# Reshaping a minibinder against RimM

The starting design is a helical minibinder of 78 residues, directed at the ribosome maturation factor RimM from Cytophagia.

Target: MAVTEYFELGTLSKPHGIKGAFHVYLDVDDPEEYEDLDAVFLQLGNEMVPYFITDLQIRSNLNLLSLEGIETLDAAKELVGVKLFLPVSMLPKLKDNQFYYHEIVGYQVIDKHHGPLGTVKEVYSTGAQDVLVMNYQSKEVLIPLMDAIIPKVDKKNQVIHSVLPDGLLEVYLDDAN

Starting binder: MSEENLEFLYEFMYYGLKEIKAAEKMGSVKEARRRLAAVEDEYAEELARRGIDPEEVEQVVAWNKLPIKRMEERLRAQ

This is the structural model for those sequences.
């Protein structure tokens, strides 16, 4: 339990040039938040191995990464496909009722009126309205991430507290026309 | 927002979803869009009269369109 928790930042996708640089895929919401990053962990076998970043260029269609000690094409080729991680402690701190969308996958949904329901499958972002997709009774139930409908997230117990509008759940459960 | 206005917004949400699920049983994206547009038209004047925040109305509209998008994606994959 005292083990450092990590989150996946991205993947080394292919070599760039002959001096050991990489094209890197950054699998995060806001890549530009990381442009001043000084180090990154590479998952090598069963180990998280830290590397210092010597250059990181974040562009609209291209992210380039250079690592200390990786200075030739041959060295870069050996690391293609390696996943990149950062400690969870480097994520921005959130207010008590705020969360990262990846964090709540698998949480139990408990509704004020219906009691325990299903579990969170995923969060969809539509730009105008984020939607929590819940697995319940072998169905996907789409729940708006609106404050009135999802007033509380309990990270300690991994619970989403909901107040579903009357009739919404039943539309997904019934075949009524 | 008052409790009455929130309940009215939820009524709009419910009827939009109900019509989309009915159209989903018919397998018709076109019918789902038509039915949702009809519900939006039916509720537009009263939503405005109640002064319900246009941003909250837009959020409900966006949420109602997601089942149609997922239905369309499912049918294209067949």
């Amino acid at each position: 339990m005292a083990v450092t928790e990590y989150f996946e930042l991205g993947t080394l996708s292919k070599p760039h040039g002959i001096k050991g640089a990489f094209h890197v895929y950054l699998d995060v919401d806001d890549p530009e938040e990381y442009e001043d990053l000084d180090a990154v962990f590479l998952q090598l076998g069963n180990e998280m191995v830290p590397y210092f970043i010597t250059d990181l260029q974040i562009r609209s269609n291209l992210n380039l990464l250079s690592l200390e000690g990786i200075e030739t094409l041959d060295a870069a080729k050996e690391l293609v496909g390696v996943k990149l991680f950062l400690p969870v402690s480097m994520l921005p701190k959130l207010k008590d009722n705020q969360f990262y969308y990846h964090e709540i996958v698998g949480y139990q949904v408990i509704d004020k009126h219906h009691g325990p329901l299903g579990t969170v499958k995923e969060v969809y972002s539509t730009g105008a309205q984020d939607v929590l997709v819940m697995n319940y009774q072998s169905k996907e139930v789409l729940i708006p991430l609106m404050d009135a409908i999802i007033p509380k997230v309990d990270k300690k117990n991994q619970v989403i507290h909901s107040v579903l509008p009357d009739g919404l759940l039943e539309v997904y459960l019934d075949d009524a026309n | 927002m008052s409790e009455e206005n929130l309940e009215f917004l939820y009524e709009f949400m419910y009827y939009g979803l109900k019509e989309i699920k009915a159209a989903e049983k018919m397998g018709s994206v076109k019918e789902a869009r038509r039915r949702l547009a009809a519900v939006e038209d039916e509720y537009a004047e009263e939503l405005a009269r109640r002064g319900i925040d246009p941003e909250e109305v837009e959020q409900v509209v966006a949420w109602n369109k997601l089942p149609i998008k997922r239905m369309e994606e499912r049918l294209r994959a067949q």

Binder helices 1 and 3 form the interface. On helix 1, Tyr10, Met13, Tyr14 and Leu17 cover a largely nonpolar target patch including Pro144, Ile149, Pro165, Val171 and Tyr172. On helix 3, Trp63, Leu66 and Pro67 lie against target strands bearing Tyr124, Val131 and Leu142, while Arg70 forms salt bridges with the target's Glu122 and Glu140. Throughout, residues numbered above 100 belong to the target.

All structures and outcomes here are computed predictions, with nothing measured in a laboratory. Each round mutates the current lead, the best design so far, and is compared with it.

## Round 1: Tyr15Glu, Lys25Arg, Leu66Phe

With Tyr15Glu, Lys25Arg and Leu66Phe, the design ranks worse and has no reliable modelled position. In the lead, Tyr15 makes no steady contact, Lys25 touches the target's Asp175, and Leu66 nestles among Tyr124, Thr126, Val131 and Leu142. A rigid ring may fit poorly there, but any of these mutations could be responsible.

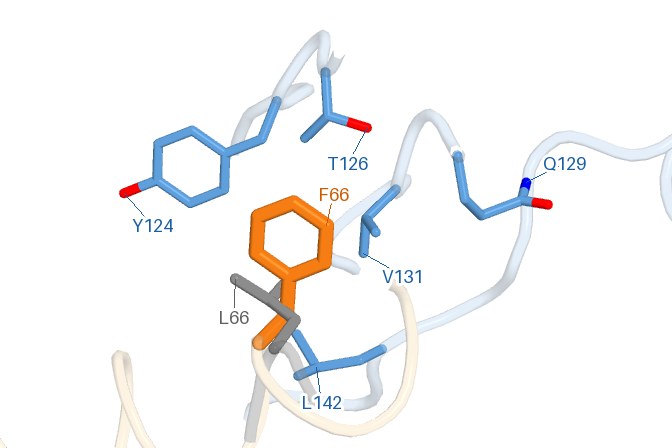
Leu66Phe near target Tyr124, Val131 and Leu142, with the old side chain gray, the new one orange and target residues blue. In every panel, a dashed line is a polar contact in that particular model; a bond that most other predictions lack is treated as absent in the text.

## Round 2: Lys18Ala, Gln59Glu, Leu66Arg

Lys18Ala, Gln59Glu and Leu66Arg together decrease predicted affinity, leaving the binder's placement uncertain. Lys18 only grazes the target, and Gln59 rests on its Gln129. Arginine at 66 would bring charge into mostly nonpolar surroundings, a plausible cost that this combination cannot isolate.

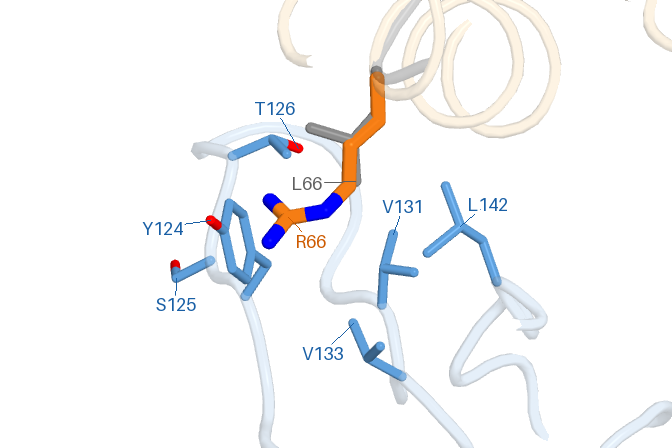
Leu66Arg, overlaid on the lead's pose, near target Tyr124, Val131 and Leu142.

## Round 3: Leu17Lys, Leu66Arg, Pro67Val

The combination of Leu17Lys, Leu66Arg and Pro67Val is expected to hurt, and no dependable complex emerges. In the lead, Leu17 lies against the target's Val171 and Tyr172, and Pro67 against Leu142. Charging both leucine positions may weaken each helix's hydrophobic contact, obscuring whatever valine does.

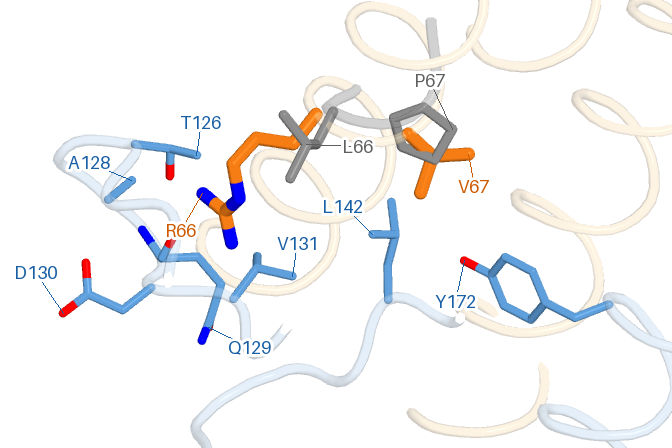
Leu66Arg and Pro67Val, overlaid on the lead's pose, near target Val131, Leu142 and Tyr172.

## Round 4: Ala62Pro

Ala62Pro alone is computed to be unfavorable, with no trustworthy pose. Ala62 merely brushes the target's Thr126, Ala128 and Gln129, so it has little contact to lose. Proline cannot donate a backbone hydrogen bond and may distort helix 3 immediately before Trp63.

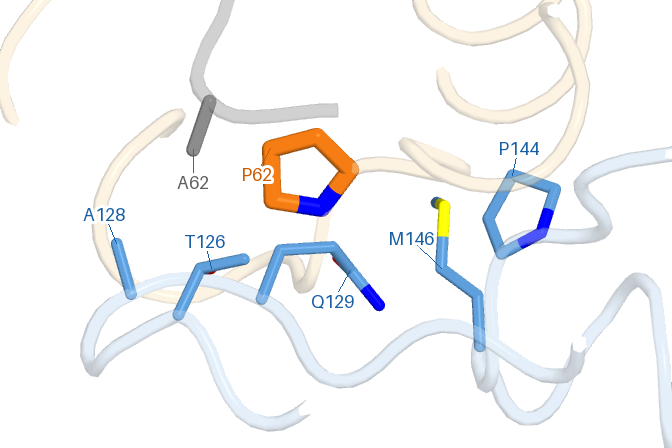
Ala62Pro, overlaid on the lead's pose, beside target Thr126, Ala128 and Gln129.

## Round 5: Leu6Pro, Leu17Ile, Arg70Gln

The variant carrying Leu6Pro, Leu17Ile and Arg70Gln is predicted to bind worse and cannot be placed confidently. Neutral glutamine cannot keep Arg70's salt bridges to the target's glutamates. Proline at the peripheral position 6 could also disturb helix 1, and isoleucine changes the shape facing Val171 and Tyr172.

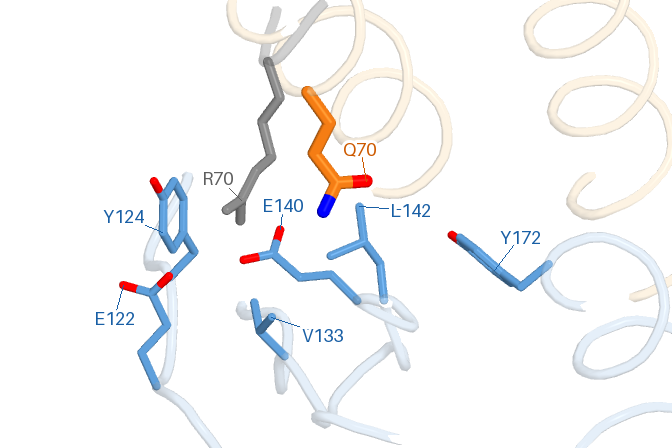
Arg70Gln, overlaid on the lead's pose, near target Glu122, Tyr124 and Glu140.

## Round 6: Tyr14Lys, Lys25Tyr, Leu66Lys

Tyr14Lys, Lys25Tyr and Leu66Lys rank worse as a set, again without a settled pose. They remove the ring lying on the target's Gly167 and Val171, take a positive charge away from Asp175, and put one in the nonpolar site at 66. Their individual effects cannot be separated.

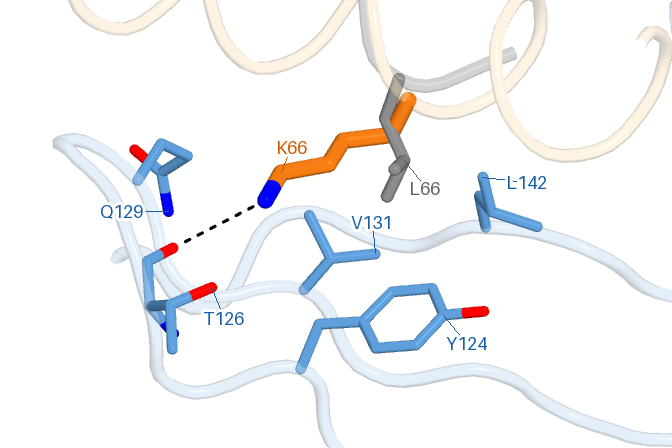
Leu66Lys among target Tyr124, Thr126, Val131 and Leu142.

## Round 7: Leu17Gly

Predicted affinity decreases with Leu17Gly, and the binding arrangement becomes uncertain. Glycine offers no side chain to cover the target's Val171 and Tyr172, and it tends to loosen helices. This single mutation suggests that Leu17 matters, through packing, helix stability or both.

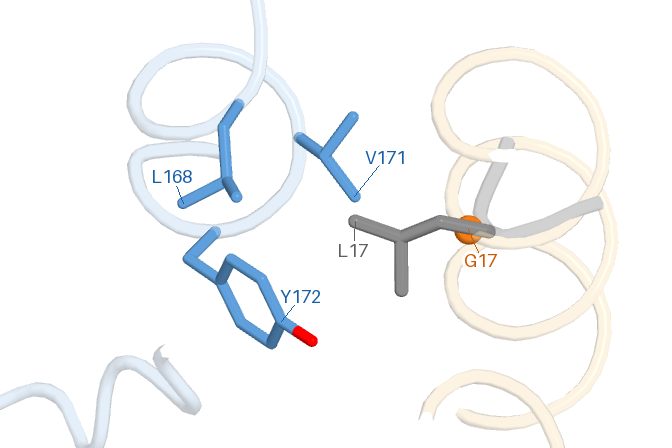
Leu17Gly opposite target Leu168, Val171 and Tyr172.

## Round 8: Met13Asn, Leu17Ala, Lys25Arg

Combining Met13Asn, Leu17Ala and Lys25Arg is expected to hurt, and yields no convincing complex. Met13 covers the target's Pro144 and Ile149, which suit a shorter, polar asparagine poorly. Alanine favors helices but lacks leucine's reach, so lost hydrophobic packing is a plausible explanation.

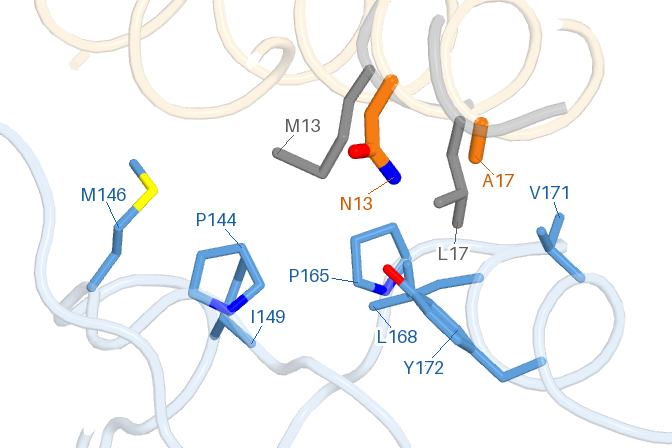
Met13Asn and Leu17Ala facing target Pro144, Ile149, Val171 and Tyr172.

## Round 9: Leu66Ile

Leu66Ile ranks better and becomes the current lead. Isoleucine keeps the target's Tyr124 and Val131, trading Thr126 and Leu142 for Gln129. Elsewhere, the binder's Glu73 gains a hydrogen bond to Tyr124, while Trp63 loses its bond to the Leu142 backbone. Branching closer to the backbone may seat helix 3 more comfortably while preserving nonpolar character.

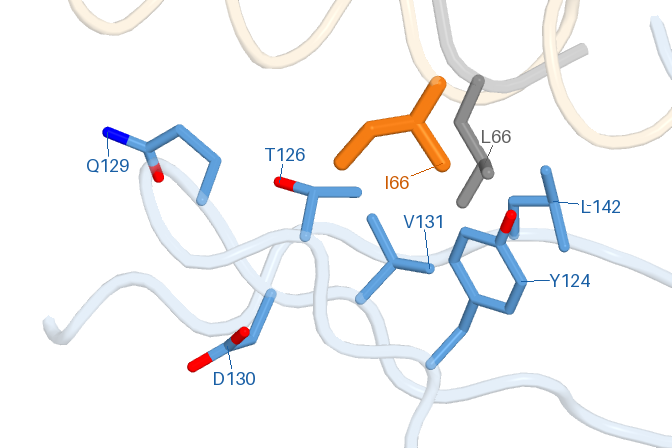
Leu66Ile beside target Tyr124, Gln129 and Val131.

## Round 10: Pro67Asn

Pro67Asn greatly increases predicted affinity and is carried forward. Where proline touched the target's Leu142, asparagine lies against Tyr172 and hydrogen-bonds to it. On helix 1, Leu6, Met13 and Lys18 gain contacts, although Glu73's recent hydrogen bond disappears. The benefit probably combines a well-placed polar group with a more regular helix 3.

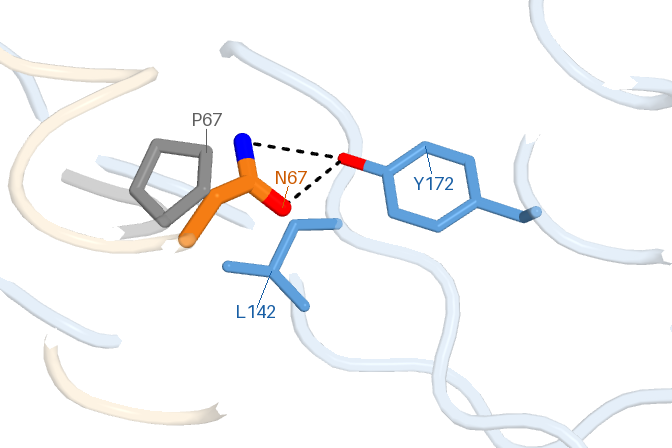
Pro67Asn near target Leu142 and Tyr172.

## Round 11: Tyr10Trp, Tyr14Lys, Asn64Met

Together, Tyr10Trp, Tyr14Lys and Asn64Met are predicted to bind better, and all enter the current lead. The larger Trp10 keeps the target's Ile149 and Pro165 while reaching Met146 and Ala148. Lys14 gives up Val171, lies along Asp166, Gly167 and Leu168, and hydrogen-bonds to the Asp166 backbone. Position 64 makes no steady contact before or after.

No single mutation can take the credit. Tyr14Lys also appeared in round 6, a reminder that a poorly ranked combination does not condemn each member.

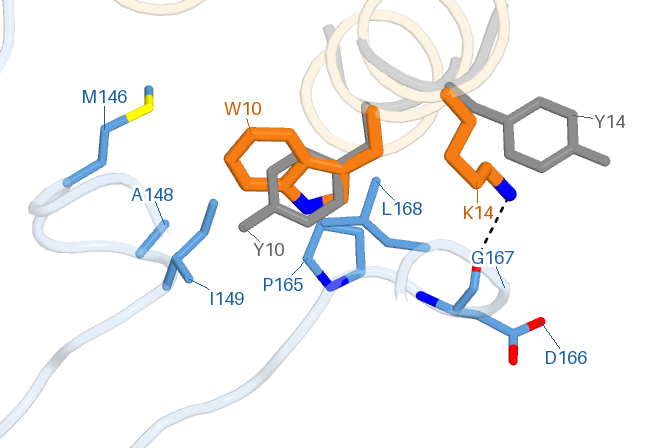
Tyr10Trp and Tyr14Lys near target Met146, Ile149, Pro165 and Asp166.

## Round 12: Lys18Pro

Lys18Pro ranks far worse. Proline still touches the target's Val171, as lysine did, but the binder's Met13 loses Ile149 and Leu168, and Lys14 loses Gly167. These losses at neighboring positions suggest that proline distorts helix 1.

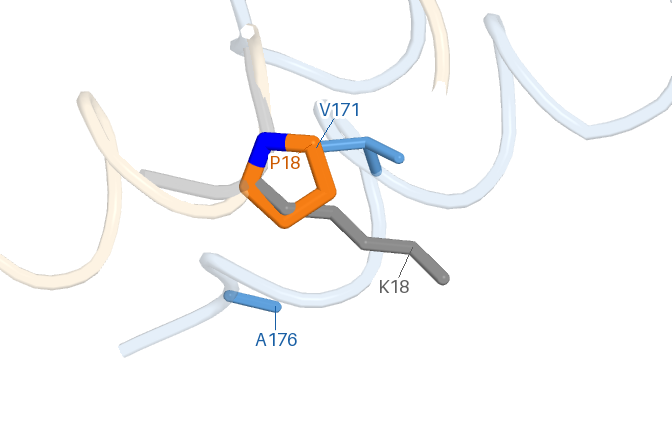
Lys18Pro near target Val171 and Ala176.

## Round 13: Asn67Met

Asn67Met is computed to be unfavorable. In the current lead, Asn67 sits against the target's Leu142 and Tyr172 and hydrogen-bonds to the latter, whereas methionine only skims them. New backbone hydrogen bonds from the binder's Lys21 to Val171 and Tyr172 do not compensate. Since methionine suits helices well, asparagine's own interaction appears to matter beyond simply replacing proline.

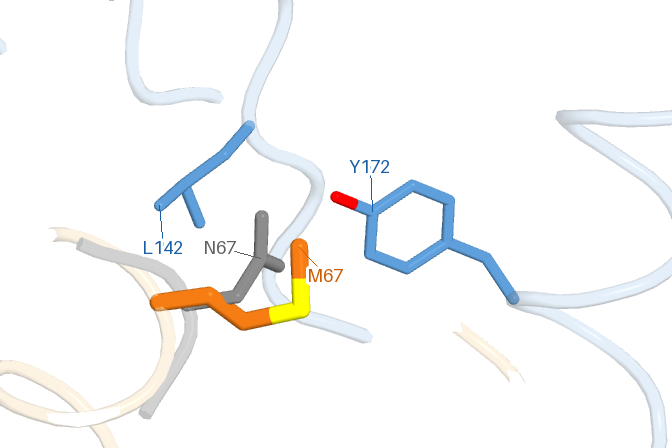
Asn67Met facing target Leu142 and Tyr172.

## Round 14: Trp10Tyr, Ala62Tyr, Trp63Ser

Predicted affinity falls with Trp10Tyr, Ala62Tyr and Trp63Ser. Tyr10 gives up the target's Met146 and Ala148. Trp63 spanned Val131, Leu142, Pro144, Leu168 and Tyr172, with its hydrogen bond to the Leu142 backbone restored in the lead; serine retains only Pro144. Tyr62 spreads from Tyr124 to Val131 and bonds to the Ser125 backbone, but this apparently cannot offset losing the tryptophans.

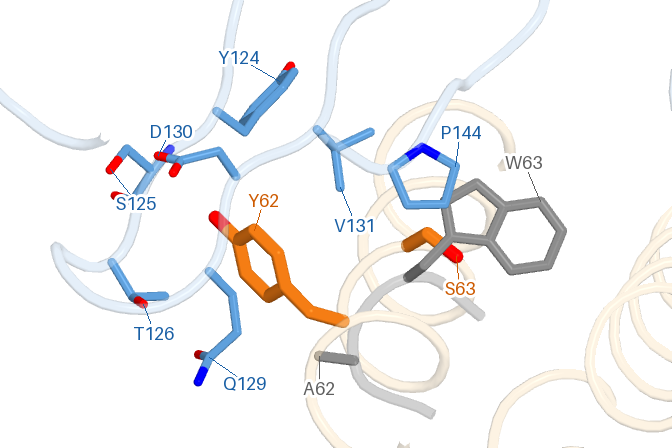
Trp63Ser and Ala62Tyr near target Tyr124, Ser125, Val131 and Pro144.

## Round 15: Met13Ile, Lys18Arg, Ile66Pro

Met13Ile, Lys18Arg and Ile66Pro are expected to hurt severely. Ile13 loses methionine's steady hold on the target's Pro144, Ile149 and Leu168, and Pro66 loses Val131, while Arg18 keeps Val171. The binder's Trp10 shifts from Met146, Ala148 and Ile149 toward Asp166 and Gly167. Shorter reach at 13 and a disturbed helix 3 could both contribute.

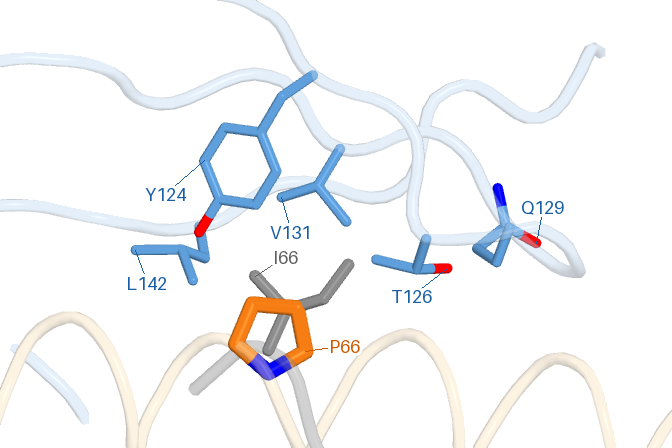
Ile66Pro near target Tyr124, Thr126 and Val131.

## Round 16: Ile66Val

Ile66Val leaves predicted affinity essentially unchanged, so the lead keeps isoleucine. Valine preserves contact with the target's Tyr124 and Val131, exchanging Thr126 for Leu142. Both side chains are nonpolar and branch next to the backbone, suggesting that this shape matters more than isoleucine's extra carbon.

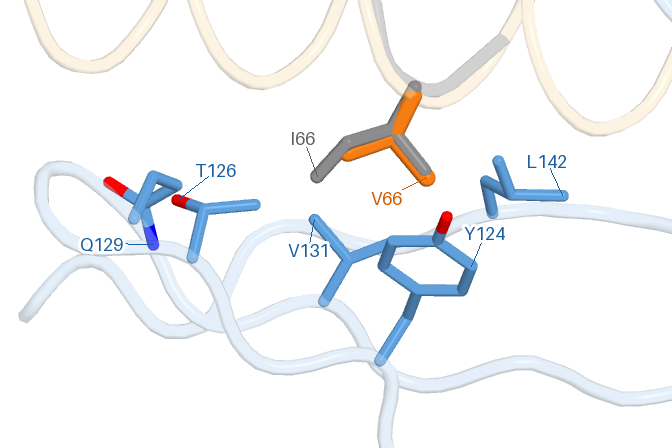
Ile66Val among target Tyr124, Val131 and Leu142.

## Round 17: Met13Phe, Lys18Asn, Arg70Val

With Met13Phe, Lys18Asn and Arg70Val, the design ranks far worse. Phe13 leaves methionine's patch and only brushes the target's Tyr172, Asn18 loses Val171, and Val70 keeps some packing but forfeits the salt bridges to Glu122 and Glu140. The binder's Trp10 again slips off Met146, Ala148 and Ile149. Both helices suffer, so the cause may be shared.

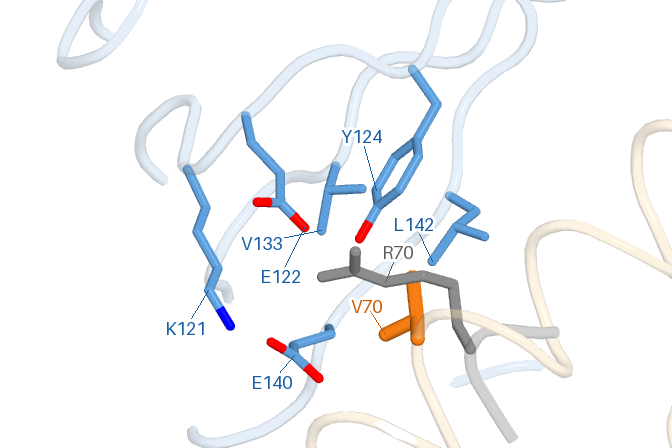
Arg70Val near target Glu122, Tyr124, Glu140 and Leu142.

## The resulting design

The best design is the round 11 lead, carrying Tyr10Trp, Tyr14Lys, Asn64Met, Leu66Ile and Pro67Asn. It ranks far better than the start, and its interface is predicted with confidence.

Final binder: MSEENLEFLWEFMKYGLKEIKAAEKMGSVKEARRRLAAVEDEYAEELARRGIDPEEVEQVVAWMKINIKRMEERLRAQ

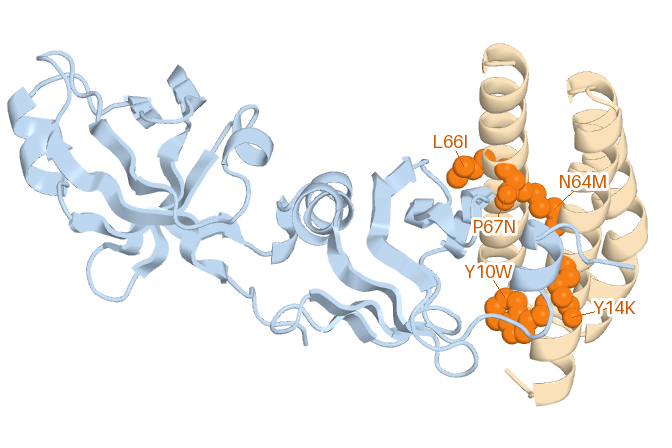
The final complex, with the target pale blue, the binder pale orange and side chains differing from the start shown as orange spheres.

## What RimM wants from a binder

On binder helix 1, the predictions favor broad nonpolar coverage: a large aromatic at 10 over the target's Ile149 and Pro165, flexible methionine at 13 against Pro144 and Leu168, and leucine at 17 on Val171 and Tyr172. Lysine at 14 can reach the Asp166 backbone. The evidence for positions 10, 13 and 14 comes only from combined mutations.

On helix 3, the clearest preferences are isoleucine or valine at 66, against the target's Tyr124 and Val131, and asparagine at 67, hydrogen-bonded to Tyr172. Combined mutations also support keeping Trp63 across the central hydrophobic surface and a positive side chain at 70 beside Glu122 and Glu140.

The predictions disfavor proline within the contacting helices and glycine at 17. Less directly, they argue against charge at 17 or 66, shrinking Trp63, and replacing Met13 with a polar, branched or aromatic side chain.